# Editing a minibinder against a DUF2695 protein

The target is a DUF2695 domain-containing protein from Bacteroidota.

Target sequence: MNNKDIRKQIRDELRFKALKEFQARLPMSQDQFKNLFDYLDLAFEHEKCNDDHALTIRFLNITGINNVEDVIKWLTDHNGFCDCEVLANVEEQFEFLWHV

Starting binder: GKLTPEQREEAMKRWREQARKALESLKERIEEALENIPPGHPEVRRRIEELLREGEALYEEYDKILNSEGFLKMAKAARRIRKELFALIREVQ

Nothing here has been measured: every structure and every effect on binding is a computed prediction.

## The edge of helix 3

The short version for M74L/K76L/F86I: likely no change in binding, so the starting design remains the incumbent. Binder position 74 makes no lasting contact with either side chain. Leu76 rests against target Asp41, whose backbone the lysine hydrogen-bonds, and Ile86 keeps the phenylalanine's contact with target Glu95 but lets go of His99. Either these losses matter little or the edits offset one another.

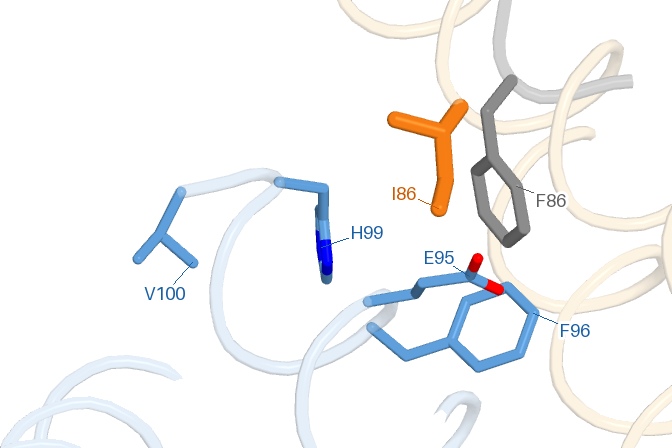
F86I, with the old side chain in gray, the new one in orange, and target Glu95, Phe96, His99 and Val100 in blue. Each close-up shows one of several predicted models, with close polar atoms joined by dashes; the description keeps to bonds found in a majority of the models.

## Helix 1 against target Asp51, Glu85 and Asn89

Here R14L/I89L sharply lowers predicted binding. In the incumbent, Arg14 forms salt bridges with target Asp51 and Glu85, while Ile89 only grazes target His99. The mutant cannot be placed reliably on the target. Removing a positive charge from an acidic patch is the likelier cause, though the edits are not tested separately.

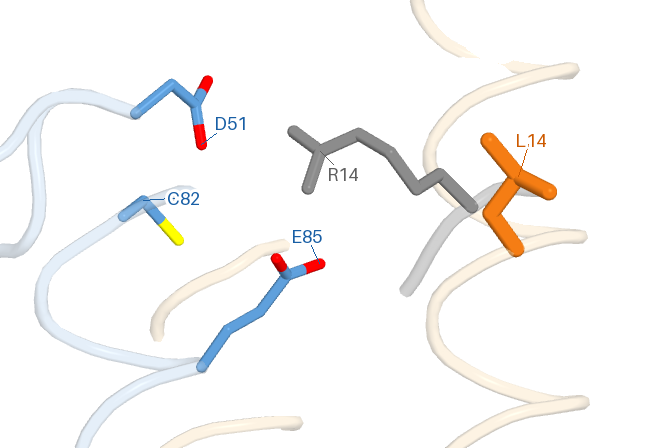
R14L with target Asp51, Cys82 and Glu85.

Computed for Q18M: weaker binding to the target. The binder's Gln18 lies against target Glu85 and hydrogen-bonds to Asn89. Methionine has similar reach but no amide, so this incumbent may depend on that hydrogen bond. The mutant's placement is too uncertain to show what the methionine does instead.

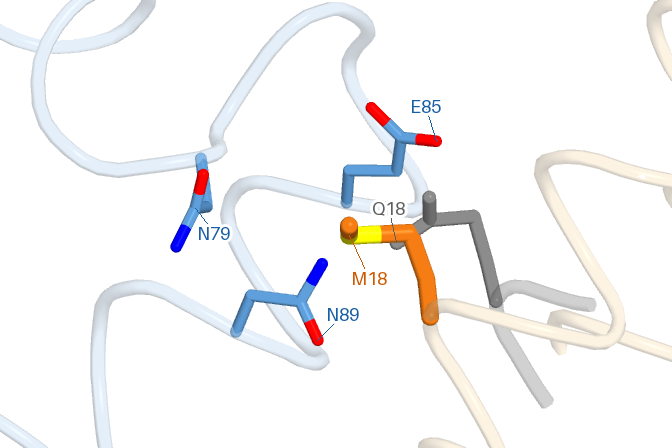
Q18M with target Asn79, Glu85 and Asn89.

The W15N edit is predicted to help binding greatly, and this mutant becomes the incumbent. The bulky Trp15 only brushes target Asp51 and Glu85, whereas Asn15 settles against Glu85 and hydrogen-bonds to it. The binder's Arg8 also gains a salt bridge to target Asp51, while its Gln18 leaves Glu85. A small hydrogen-bond donor seems to suit these carboxylates better than an indole.

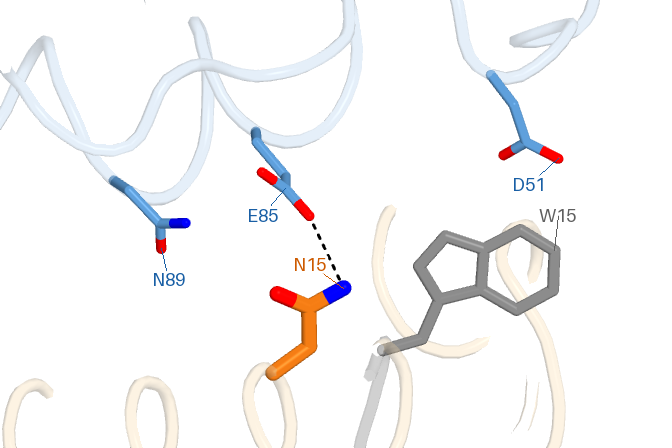
W15N with target Asp51, Glu85 and Asn89.

With R8M, the complex is expected to form less readily. The new salt bridge from binder Arg8 to target Asp51 disappears, and methionine finds no stable partner. Since this edit stands alone, it suggests that the charge pair contributes and that a long side chain is not enough.

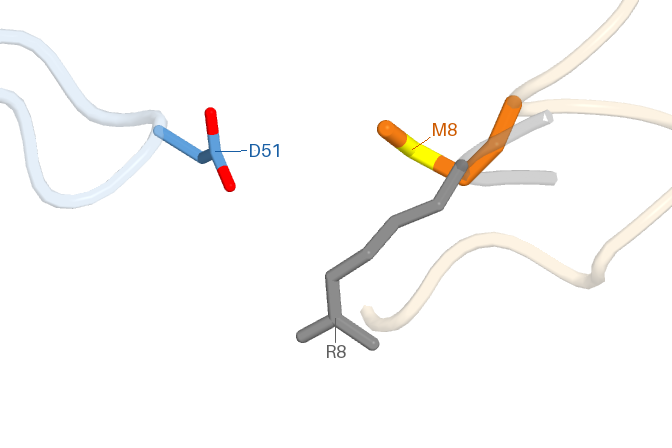
R8M with target Asp51.

## Across both contact helices

The short version for K76L/F86K: binding is likely about the same, and the incumbent stays. Its Lys76 has both a salt bridge and a backbone hydrogen bond to target Asp41, which leucine exchanges for packing against target Asp41 and Leu87. Lys86 replaces the ring's contacts at target Glu95 and His99 with a salt bridge to Glu95, and binder Arg29 is no longer close to the like charge of target Arg15. Gains and losses may cancel.

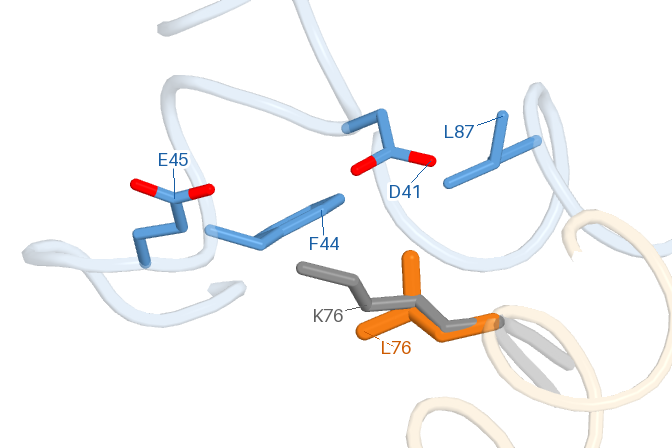
K76L with target Asp41, Phe44, Glu45 and Leu87.

Here Q18M/S25R raises predicted binding, and both edits are carried forward. Ser25 has no regular partner, but Arg25 is long enough to form a salt bridge with target Glu92, which binder Ala22 now touches too. Met18 lies against target Asn79 as well as Asn89.

Why is Q18M acceptable now? In the W15N background, Gln18 touches target Asn89 without hydrogen-bonding to it, so there may be less to lose. Arg25 could also be covering the methionine's cost.

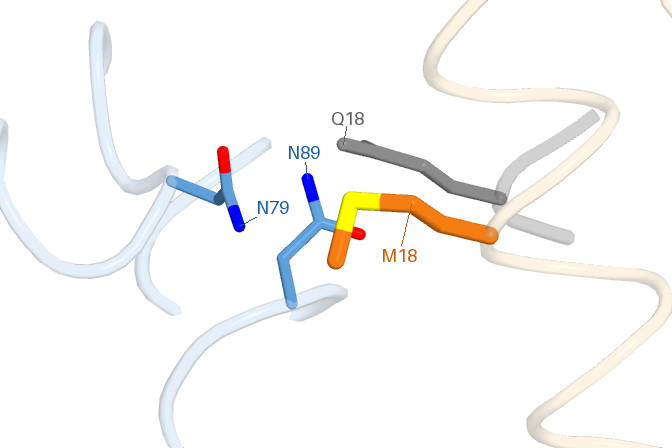
Q18M with target Asn79 and Asn89.

Computed for R8M on this new incumbent: much weaker binding. The salt bridge to target Asp51 again goes unreplaced. This time binder Leu3 also leaves Asp51, Asn15 loses a hydrogen bond to target Asn89, and Ala22 parts from target Glu92. Arg8 appears to help seat a long stretch of helix 1.

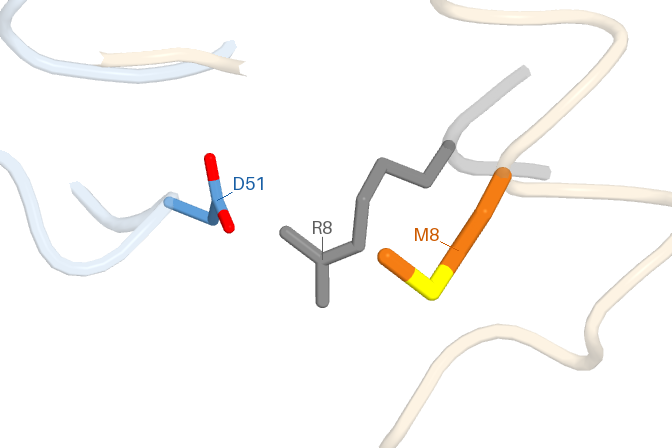
R8M beside target Asp51.

The R8Y/L72M/F86Y combination badly hurts modelled binding. Tyr8 does not hold target Asp51, and binder Asn15 loses its hydrogen bonds to target Glu85 and Asn89. Met72 keeps target Phe44 and adds Cys84, while Tyr86 keeps target Glu95 but drops His99. New contacts from other binder arginines do not compensate. The resemblance to R8M points toward position 8 without isolating it.

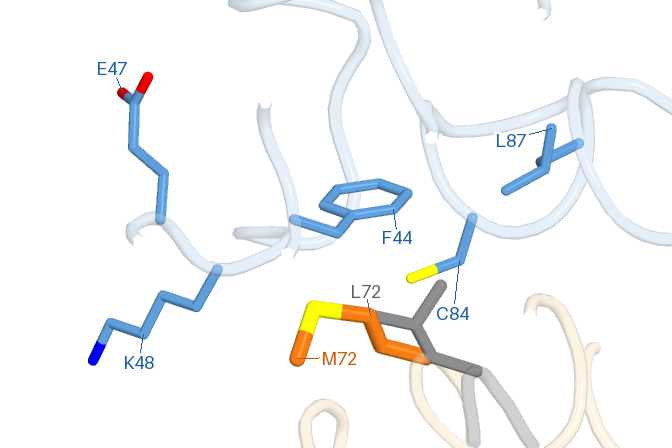
L72M with target Phe44, Cys84, Leu87 and their neighbors.

## Helix 3 against target Asp41, Phe44 and Glu91

With K76L alone, the complex is predicted to form less readily. Leucine still touches target Asp41 but can supply neither the salt bridge nor the backbone hydrogen bond, and binder Arg82 slips off target Glu92. The lysine's amino group therefore seems useful. In the earlier neutral mutants, the accompanying edits or the different background may have masked its loss.

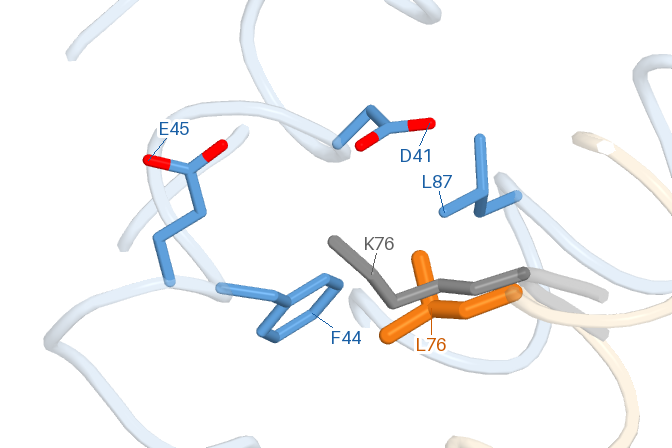
K76L beside target Asp41, Phe44, Glu45 and Leu87.

The short version for L72A/R82G/F86L: likely far worse binding. Ala72 touches target Cys84 but falls short of Phe44, the leucine's partner. Gly82 gives up the salt bridge to target Glu91 and the contact with Glu92, and Leu86 retains only target His99. The binder shifts as a whole. Lost packing, lost charge and glycine's tendency to loosen a helix could all contribute.

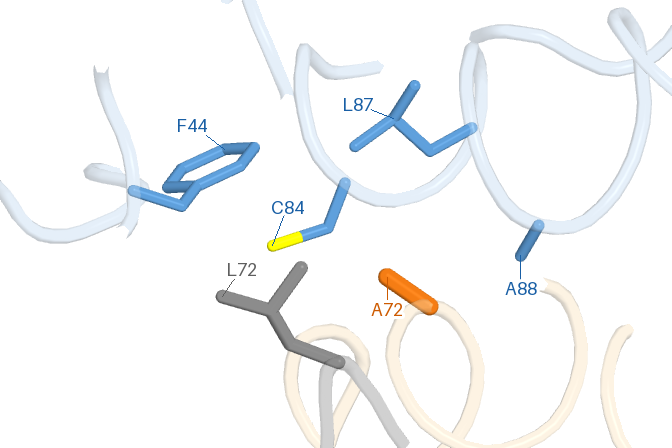
L72A with target Phe44, Cys84, Leu87 and Ala88.

Here L72F/R79I lowers computed binding steeply, leaving no trustworthy model of the complex. The incumbent's Arg79 pairs with target Asp38, Asp41 and Glu91 while lying against Leu87. Short, branched isoleucine has no charge to offer that acidic cluster. This makes R79I the natural suspect, although replacing Leu72 with a ring beside target Phe44 may also cost something.

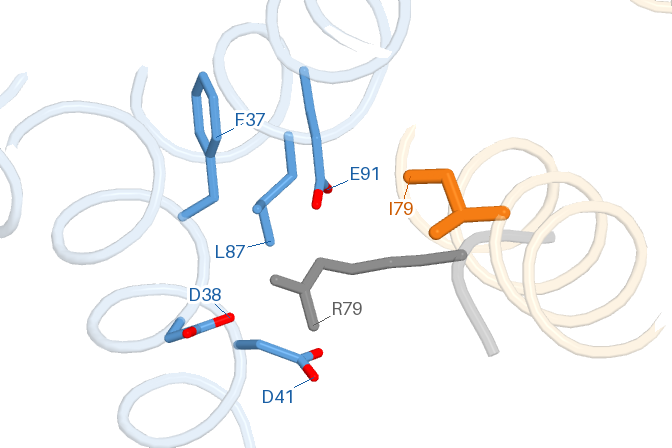
R79I with target Phe37, Asp38, Asp41, Leu87 and Glu91.

## The target surface from Phe81 to His99

Computed for R8S/R14L/M18Y: far weaker binding. Ser8 loses the salt bridge to target Asp51, and Leu14 loses both the bridge to target Glu85 and the contact with Phe81. Tyr18 stays on target Asn89 and exchanges Asn79 for Gln93. Stripping these arginines from helix 1 plausibly explains the drop, but the tyrosine's own effect is unknown.

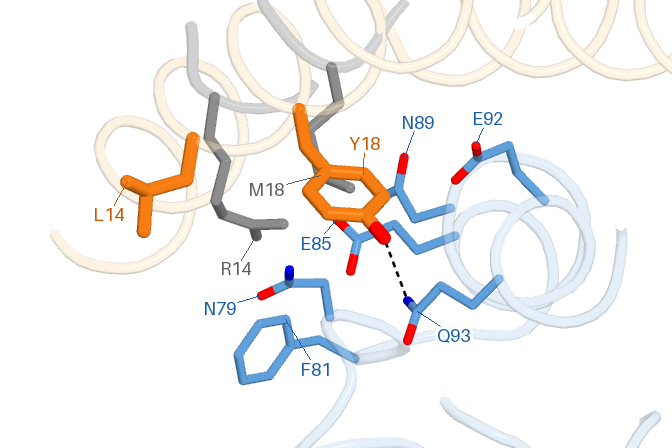
M18Y and R14L with target Asn79, Phe81, Glu85, Asn89, Glu92 and Gln93.

The R14H/L72V/R79K combination is expected to hurt binding severely. His14 keeps target Phe81 but not the salt bridge to Glu85, while Val72 still reaches target Phe44 and adds Cys84. Lys79 holds only target Glu91, abandoning Asp38, Asp41 and Leu87. The binder's Arg82 and Lys83 lose salt bridges too, and new contacts with target Lys4 and Arg11 do not make up for it. Lysine preserves the charge, but apparently cannot span carboxylates as arginine's broad guanidinium does.

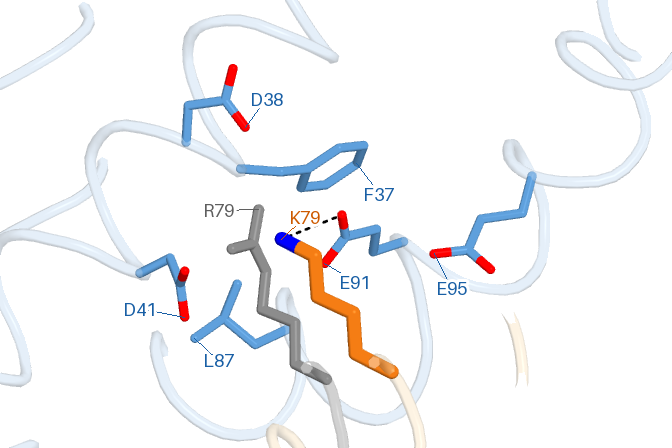
R79K with target Phe37, Asp38, Asp41, Leu87, Glu91 and Glu95.

With R29K/F71Y, the modelled complex forms much less readily. Lys29 keeps target Glu95 but loses Phe96. Tyr71 stays on target Ala88 and gains a hydrogen bond to Asn89, yet leaves Glu85. Binder Ala22 and Arg82 both come off target Glu92. Though conservative, these edits together seem to disturb more packing than the new hydrogen bond repays.

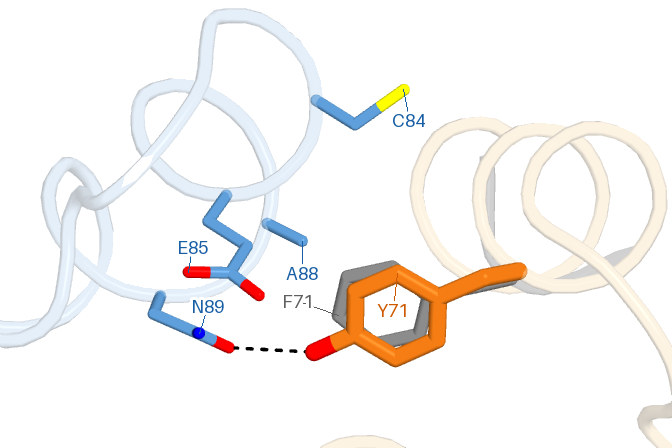
F71Y with target Cys84, Glu85, Ala88 and Asn89.

The short version for F71N/K76W/R82N: likely much worse binding. The edits remove the ring that covers target Glu85 and Ala88, the lysine paired with target Asp41 and the arginine paired with target Glu91. No dependable bound arrangement emerges, so the damage cannot be apportioned.

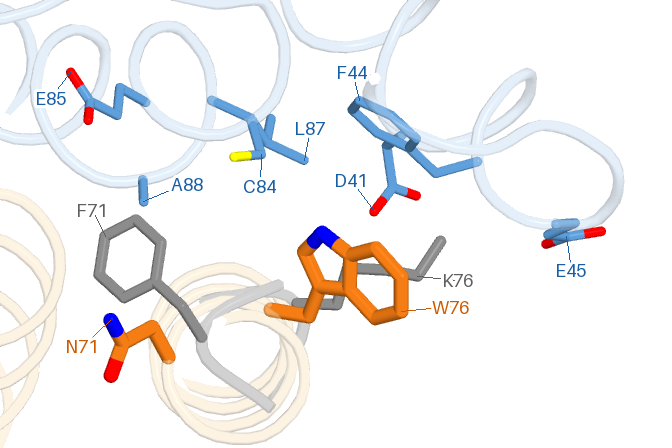
K76W and F71N, laid onto the incumbent's pose, with target Asp41, Phe44, Glu85, Ala88 and their neighbors.

Here L72F/F86M greatly lowers predicted binding. Phe72 keeps target Phe44 and adds Cys84, while Met86 moves from target Glu95 and His99 to Trp98. These local contacts hardly explain so large a drop. Farther away, binder Leu3, Arg29 and Phe71 lose touch with target Asp51, Phe96 and Glu85 respectively, so the larger ring may be changing how the helices sit.

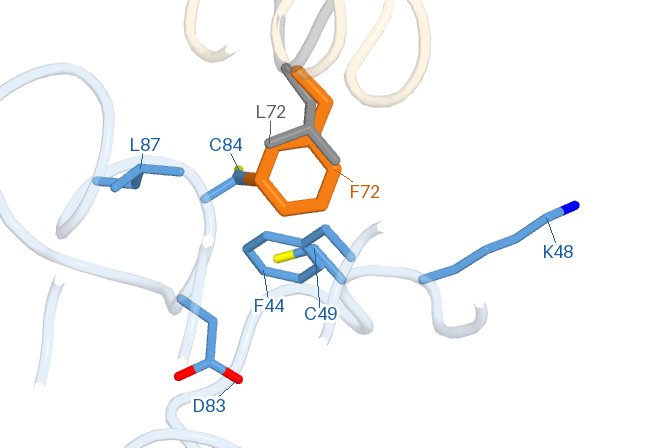
L72F with target Phe44, Cys84, Leu87 and nearby residues.

Computed for A11K/A78R/F86E: tighter binding, and the mutant becomes the incumbent. Where Ala11 only skims target Glu85, Lys11 joins Arg8 in pairing with target Asp51. Arg78 reaches from a previously idle position to hydrogen-bond with the backbone of target Ala88. Glu86 gives up the contacts with target Glu95 and His99 and finds no others. The new basic side chains are the likelier source of the gain, though no edit is isolated.

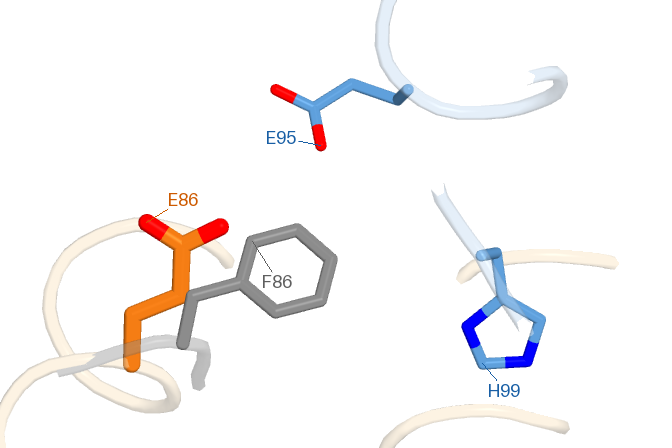
F86E with target Glu95 and His99.

## The whole interface

The best design carries A11K/W15N/Q18M/S25R/A78R/F86E. It is predicted to bind far better than the start, with a confidently modelled interface.

Final binder: GKLTPEQREEKMKRNREMARKALERLKERIEEALENIPPGHPEVRRRIEELLREGEALYEEYDKILNSEGFLKMAKARRRIRKELEALIREVQ

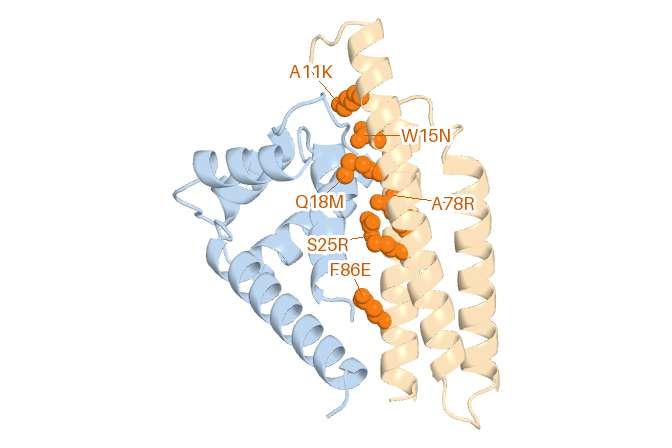
The final complex, with the target in pale blue, the binder in pale orange and side chains that differ from the start as orange spheres.

The predictions favor long, positive side chains that meet this target's carboxylates. On binder helix 1, that means Arg8 and Lys11 at target Asp51, Arg14 at target Glu85, Arg25 at target Glu92 and Arg29 at target Glu95. Position 15 does best with a small amide that hydrogen-bonds to target Glu85 and Asn89, the clearest gain from a single edit.

On helix 3, they favor Arg79 amid target Asp38, Asp41 and Glu91, supported by salt bridges from binder Lys76, Arg82 and Lys83 and by Arg78 on the target backbone. Beside these charges, binder Phe71, Leu72 and Ala75 form a hydrophobic patch over target Phe44, Cys84 and Ala88. Position 86 need not be aromatic.

The predictions argue against neutralizing the basic anchors, assuming that lysine can replace arginine, or keeping tryptophan at position 15. Reshaping Phe71 or Leu72 also looks risky: every mutant that does so is computed to bind far worse, although each carries other edits too.